The binder covered a surface with two parts: a helical stretch rich in aromatic side chains, and a neighbouring strand that ran into the target's C-terminal tail. The target was a DUF3347 domain-containing protein from Algoriphagus, possibly just one domain of it, and the binder was a 68-residue minibinder.

Target sequence: MRKSIFLIIGFFNFAFCFGQSDYVILSDQKRIDELISSKNIVEKSAKTVNLTKKEINLLEKLLKQSIDNYNDKLSESSKNYGRSEQFIELYQIKELKNYMVQYVPYLNDEGQKEVWINGFCNHAEPNWKTQIIYYLDGGNCVFNIRINLTTKKCLSIKTNNIA

Starting binder: MDEKKKKIFKKLMELVKDDEELEFATESAFLRFLVTGEITIEEIKKYAKDPKVLEDLKKIFEELKKLQ

All structures and outcomes here were computed, and none was confirmed by experiment.

At the start, the binder's first two helices surrounded target Tyr81. The second also reached target Tyr70, Arg83, Phe87 and Tyr91, while the third met the tail at Asn161 and Ala163. Each round edited the working design, the best one up to that point.

## Round 1: Phe24 and Leu31

Phe24 to Leu and Leu31 to Phe were tried together, and predicted binding dropped. Binder Phe24 had touched target Leu90, while Leu31 had nestled among target Ser77, Tyr81 and Phe87. A ring may have crowded that niche, but the variant had no reliable placement to confirm it.

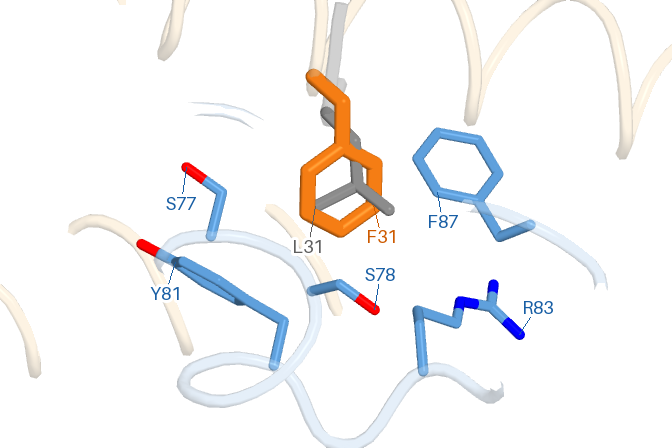
Leu31 to Phe near target Ser77, Tyr81 and Phe87, with the old side chain gray, the new one orange and target residues blue. Dashes in these pictures mark polar contacts in a single prediction; the description keeps to bonds found in a majority of the models.

## Round 2: Lys5 and Phe24

Lys5 to Arg with Phe24 to Gly gave an impaired binder in the prediction. Binder Lys5 had only grazed target Tyr81, and arginine kept its charge. Glycine removed the ring beside target Leu90 and tends to loosen helices, making it the likelier cause, though the docking was too uncertain to tell.

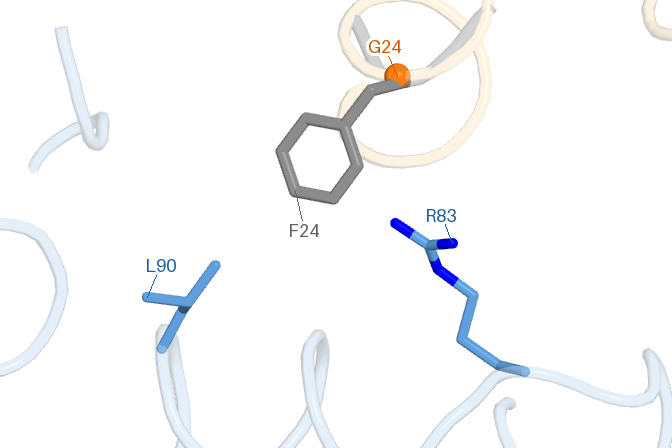
Phe24 to Gly, laid onto the earlier design's pose, near target Arg83 and Leu90.

## Round 3: Lys6 and Ser28

Lys6 to Gln with Ser28 to Ala was likely an improvement. Binder Gln6 stayed against target Tyr81. Ser28 had merely brushed target Phe87 and Tyr91, whereas Ala28 settled onto Phe87, and binder Thr36 gained contact with target Lys158. A small, nonpolar helix former plausibly suited this aromatic patch. Both edits entered the working design.

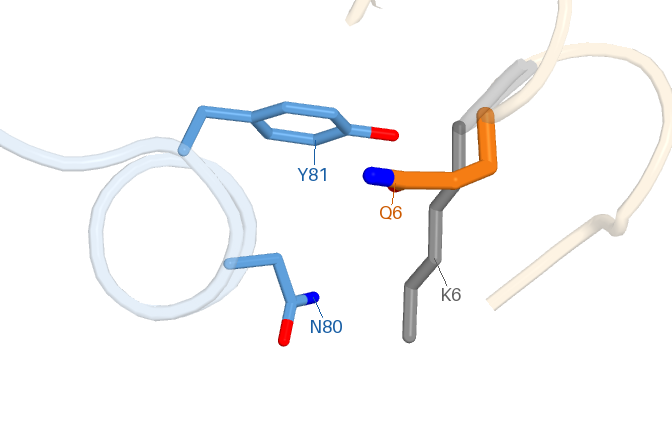
Lys6 to Gln beside target Asn80 and Tyr81.

## Round 4: Gln6 and Phe24

With Gln6 to Phe and Phe24 to Ile, predicted affinity fell far below the working design's. The old side chains had met target Tyr81, and Gln86 and Leu90, respectively. Both replacements were hydrophobic, yet no dependable complex emerged, leaving the cause unresolved.

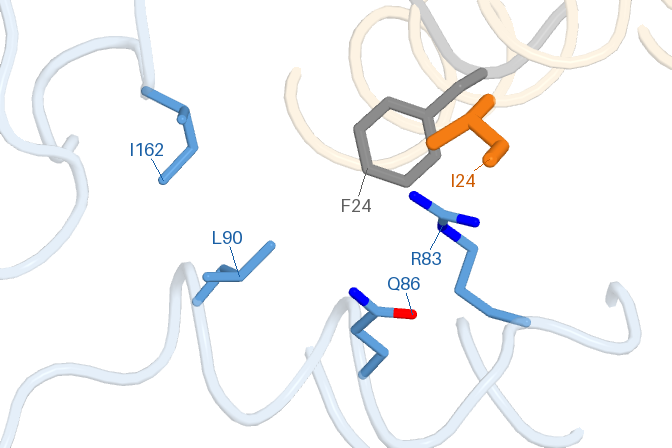
Phe24 to Ile near target Arg83, Gln86 and Leu90.

## Round 5: Met1 and Val35

After Met1 to Asn and Val35 to Tyr, modelled binding suffered badly. Binder Met1 had rested on target Asn80, and Val35 had fitted among target Tyr70, Lys73 and Leu74. Tyrosine may have been too large for that space, although the new arrangement could not be trusted.

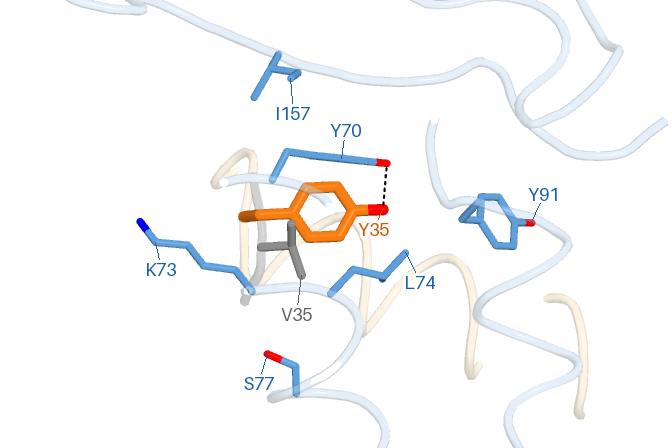
Val35 to Tyr among target Tyr70, Lys73 and Leu74.

## Round 6: Ala28 and Arg32

The verdict on Ala28 to Ser with Arg32 to Met was essentially unchanged predicted binding. Binder Ser28 touched target Tyr91 instead of Phe87. Met32 gave up arginine's hydrogen bond to the target Thr159 backbone, but kept Tyr91 and reached Tyr70. Binder Thr36 and Glu38 both lost target Lys158. New nonpolar contact may have offset these losses, and neither edit was kept.

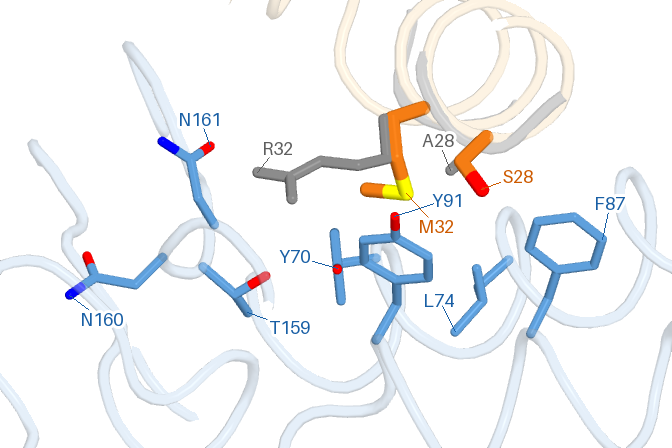
Arg32 to Met and Ala28 to Ser near target Tyr70, Phe87, Tyr91 and Thr159.

## Round 7: Phe30 and Tyr47

When Phe30 to Trp and Tyr47 to Trp were tried, computed binding held steady. Binder Trp30 preserved the contact with target Tyr81 and added a hydrogen bond, but Leu34 lost touch with that ring. Tyr47 had skimmed target Ala163, and Trp47 found no lasting partner. The extra hydrogen bond came with no net gain, and the working design stood.

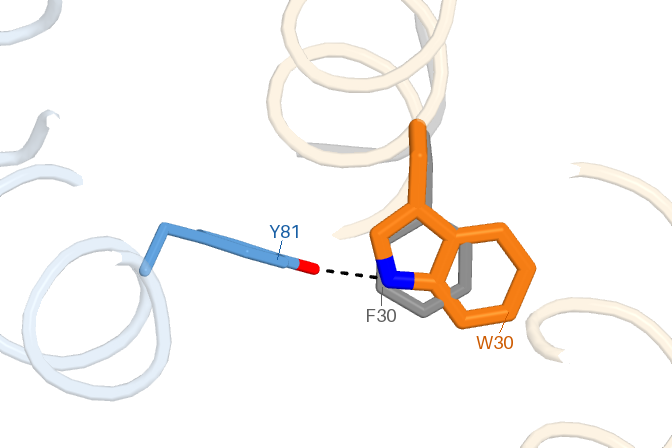
Phe30 to Trp beside target Tyr81.

## Round 8: Met1 and Phe24

The variant with Met1 to Gln and Phe24 to Asp was predicted to be a poorer binder. Position 1 let go of target Asn80, and position 24 of target Gln86 and Leu90. Short, charged aspartate probably could not replace a ring's broad surface, even with target Arg83 nearby.

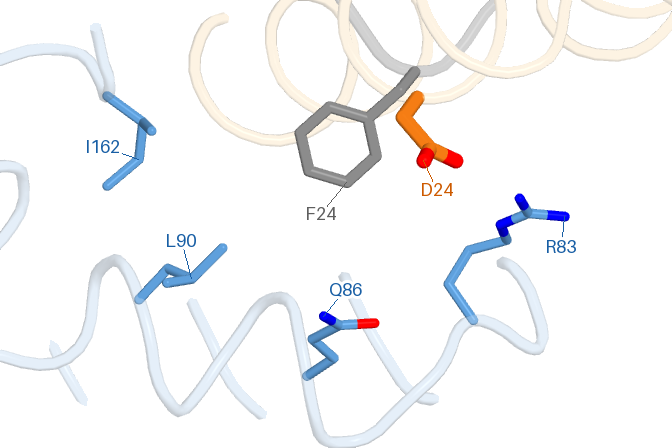
Phe24 to Asp near target Arg83, Gln86 and Leu90.

## Round 9: Arg32 and Glu43

Arg32 to His with Glu43 to Asp was likely a major setback. Binder Arg32 had stretched past target Tyr91 to the Thr159 backbone, and Glu43 had leaned on target Asn161. Both replacements were shorter and perhaps fell short of their partners, but no convincing binding mode was found.

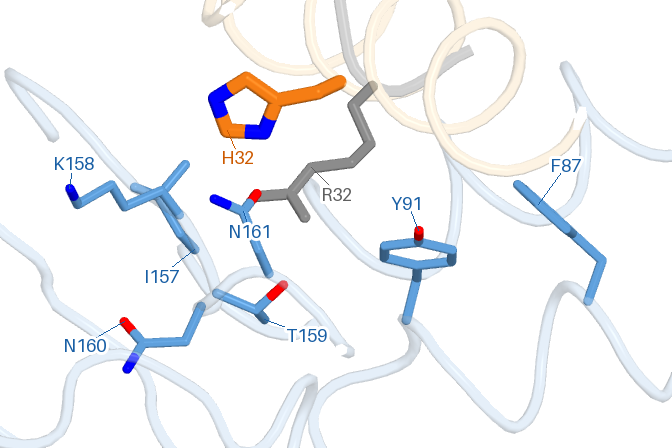
Arg32 to His near target Tyr91, Thr159 and Asn161.

## Round 10: Arg32 and Val35

Arg32 to Leu with Val35 to Lys brought a steep decline in predicted affinity. Leucine could not supply arginine's hydrogen bond to target Thr159, but neither could the tolerated methionine of round 6. Lysine put a positive charge beside target Lys73 and Leu74, a plausible liability that the unresolved complex could not verify.

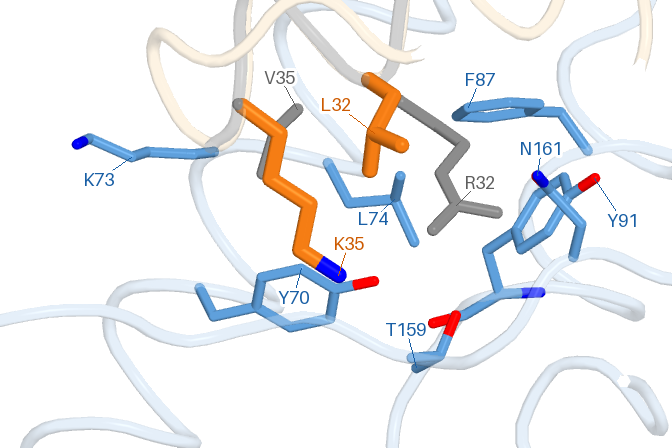
Arg32 to Leu and Val35 to Lys, laid onto the earlier design's pose, near target Lys73, Leu74, Tyr91 and Thr159.

## Round 11: Met1 and Glu43

Met1 to Leu with Glu43 to Val left modelled binding largely unaffected. The new residues kept their respective contacts with target Asn80 and Asn161, and binder Arg32 gained a hydrogen bond to target Thr159. Position 43 apparently did not need its charge. Neither edit was adopted.

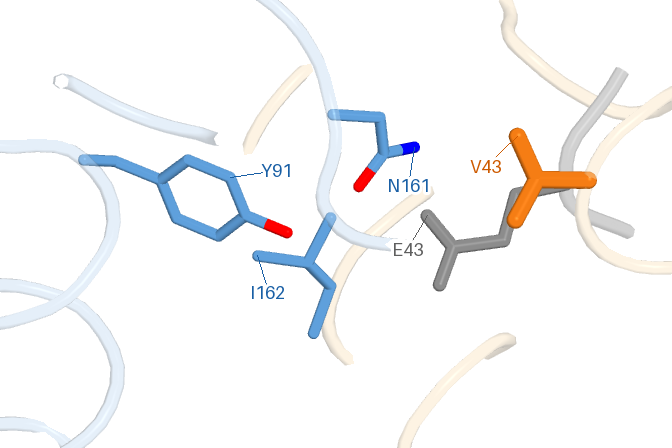
Glu43 to Val near target Asn161 and Ile162.

## Round 12: Phe24 and Glu27

The verdict on Phe24 to His with Glu27 to Ala was greatly improved predicted binding. Binder His24 left target Gln86 and Leu90 for Phe87 and Tyr91, hydrogen bonding to the latter. Ala27 traded a salt bridge with target Arg83 for contact with Phe87, and binder Ala28 reached Tyr91, although links to target Lys158 were lost. A polar ring and a small neighbour may together have let the helix sit more snugly on the aromatic patch. Both edits were carried forward.

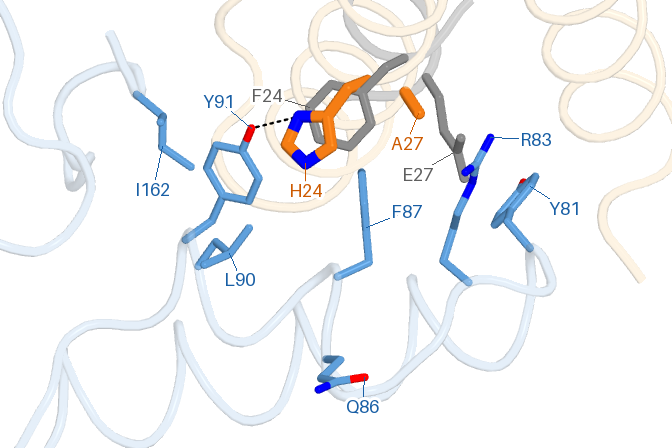
Phe24 to His and Glu27 to Ala near target Arg83, Phe87 and Tyr91.

## Round 13: Glu38 and Glu43

Glu38 to Arg and Glu43 to Gln were tried next, and predicted binding dropped sharply. Binder Glu38 had been just within reach of target Ser156, and Glu43 had touched target Asn161. Arginine might have been repelled by target Lys158, an earlier partner of Glu38, but no credible complex was available to check.

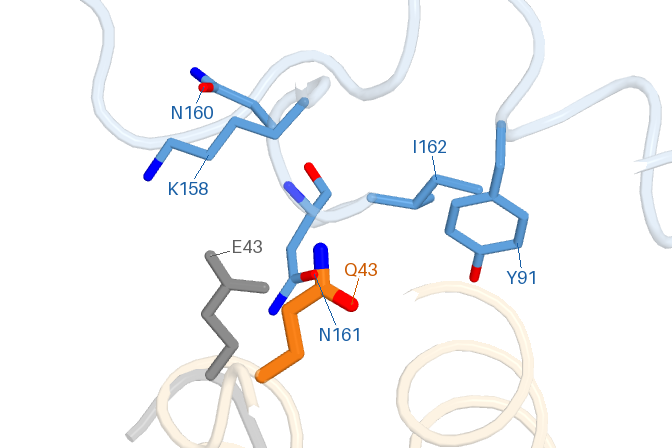
Glu43 to Gln, laid onto the earlier design's pose, near target Asn161 and Ile162.

## Round 14: Leu31 and Leu34

Leu31 to Ile with Leu34 to Asp gave an improved binder in the prediction. Binder Ile31 kept target Ser78, Arg83 and Phe87 but released Ser77, Tyr81 and Ile88. Asp34 exchanged leucine's contact with target Tyr81 for a hydrogen bond to Ser77, whose hydroxyl suits a carboxylate. Binder Glu43 gained a hydrogen bond to the target Ile162 backbone, while Arg32 lost its bond to Thr159. Fit may have mattered more than breadth of contact. Both edits were kept.

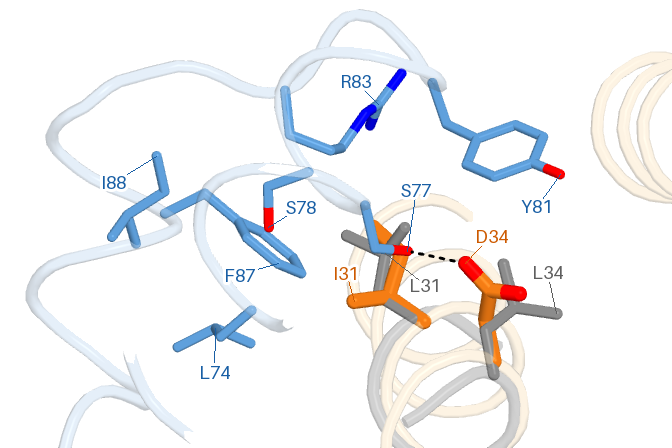
Leu31 to Ile and Leu34 to Asp near target Ser77, Tyr81, Arg83 and Phe87.

## Round 15: Phe30 and Ile31

Phe30 to Ile with Ile31 to Thr was likely a severe setback. The pair removed the binder ring lying against target Tyr81 and introduced a hydroxyl beside target Phe87. Either could have weakened the hydrophobic centre of the interface, and the variant's placement was too doubtful to separate them.

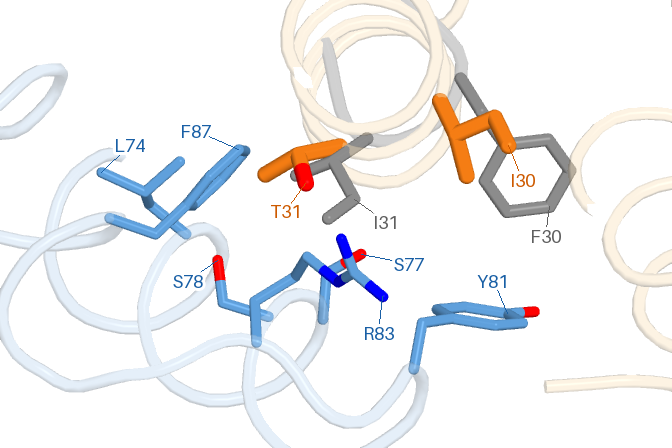
Ile31 to Thr and Phe30 to Ile, laid onto the earlier design's pose, near target Tyr81, Arg83 and Phe87.

## Round 16: Thr40 and Glu43

Thr40 to Asp with Glu43 to Asn raised predicted affinity above the working design's. Binder Thr40 had lacked a steady partner, and Asp40 only grazed target Asn161. Asn43 left Asn161 but kept the hydrogen bond to the target Ile162 backbone, a natural partner for an amide. Binder Arg32 regained target Thr159 and Asn161, and Ile31 shifted from Ser78 to Tyr81, so the benefit may have been partly indirect. Both edits were retained.

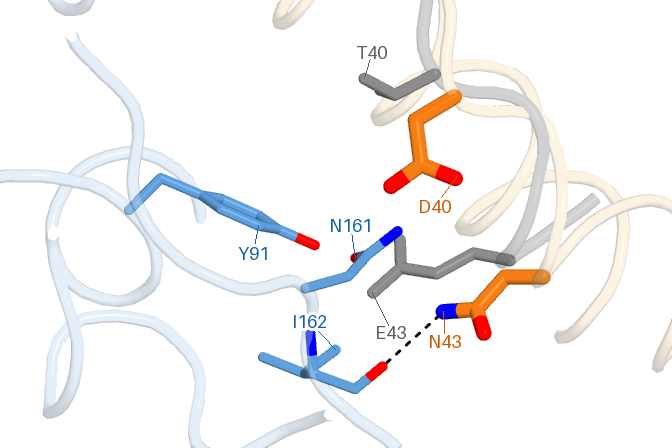
Glu43 to Asn and Thr40 to Asp near target Asn161 and Ile162.

## What the predictions favored

The design from round 16 was the best overall, with a confidently modelled interface and far better predicted binding than the start. It carried Gln6, His24, Ala27, Ala28, Ile31, Asp34, Asp40 and Asn43.

Final binder: MDEKKQKIFKKLMELVKDDEELEHATAAAFIRFDVTGEIDIENIKKYAKDPKVLEDLKKIFEELKKLQ

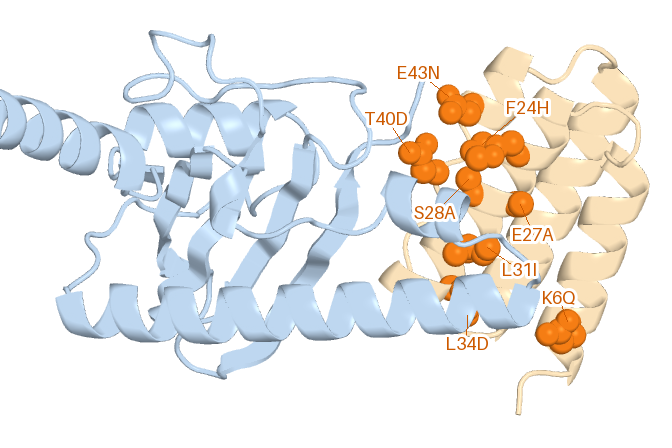
The whole final complex, with the target pale blue, the binder pale orange and side chains that differ from the start as orange spheres.

Because edits came in pairs, individual preferences remained inferences. The binder's second helix carried most of the interface. Against target Phe87 and Tyr91, the predictions favored a hydrogen-bonding ring at position 24 and small alanines at 27 and 28. Around target Tyr81, they favored an aromatic at 30 and a branched hydrophobe at 31, supported by Gln6 and Phe9. Compact Val35 suited the space among target Tyr70, Lys73 and Leu74, and position 32 appeared to need a long, flexible side chain such as arginine or methionine.

Polar partners completed the favored interface: binder Asp34 for target Ser77, Asn43 for the Ile162 backbone, and Glu23 and Glu38 for salt bridges to Arg83 and Lys158. The changes to avoid, each seen only alongside another edit, were a non-aromatic residue at 24 or 30, phenylalanine or threonine at 31, histidine or leucine at 32, a bulky or charged residue at 35, and a positive charge at 38.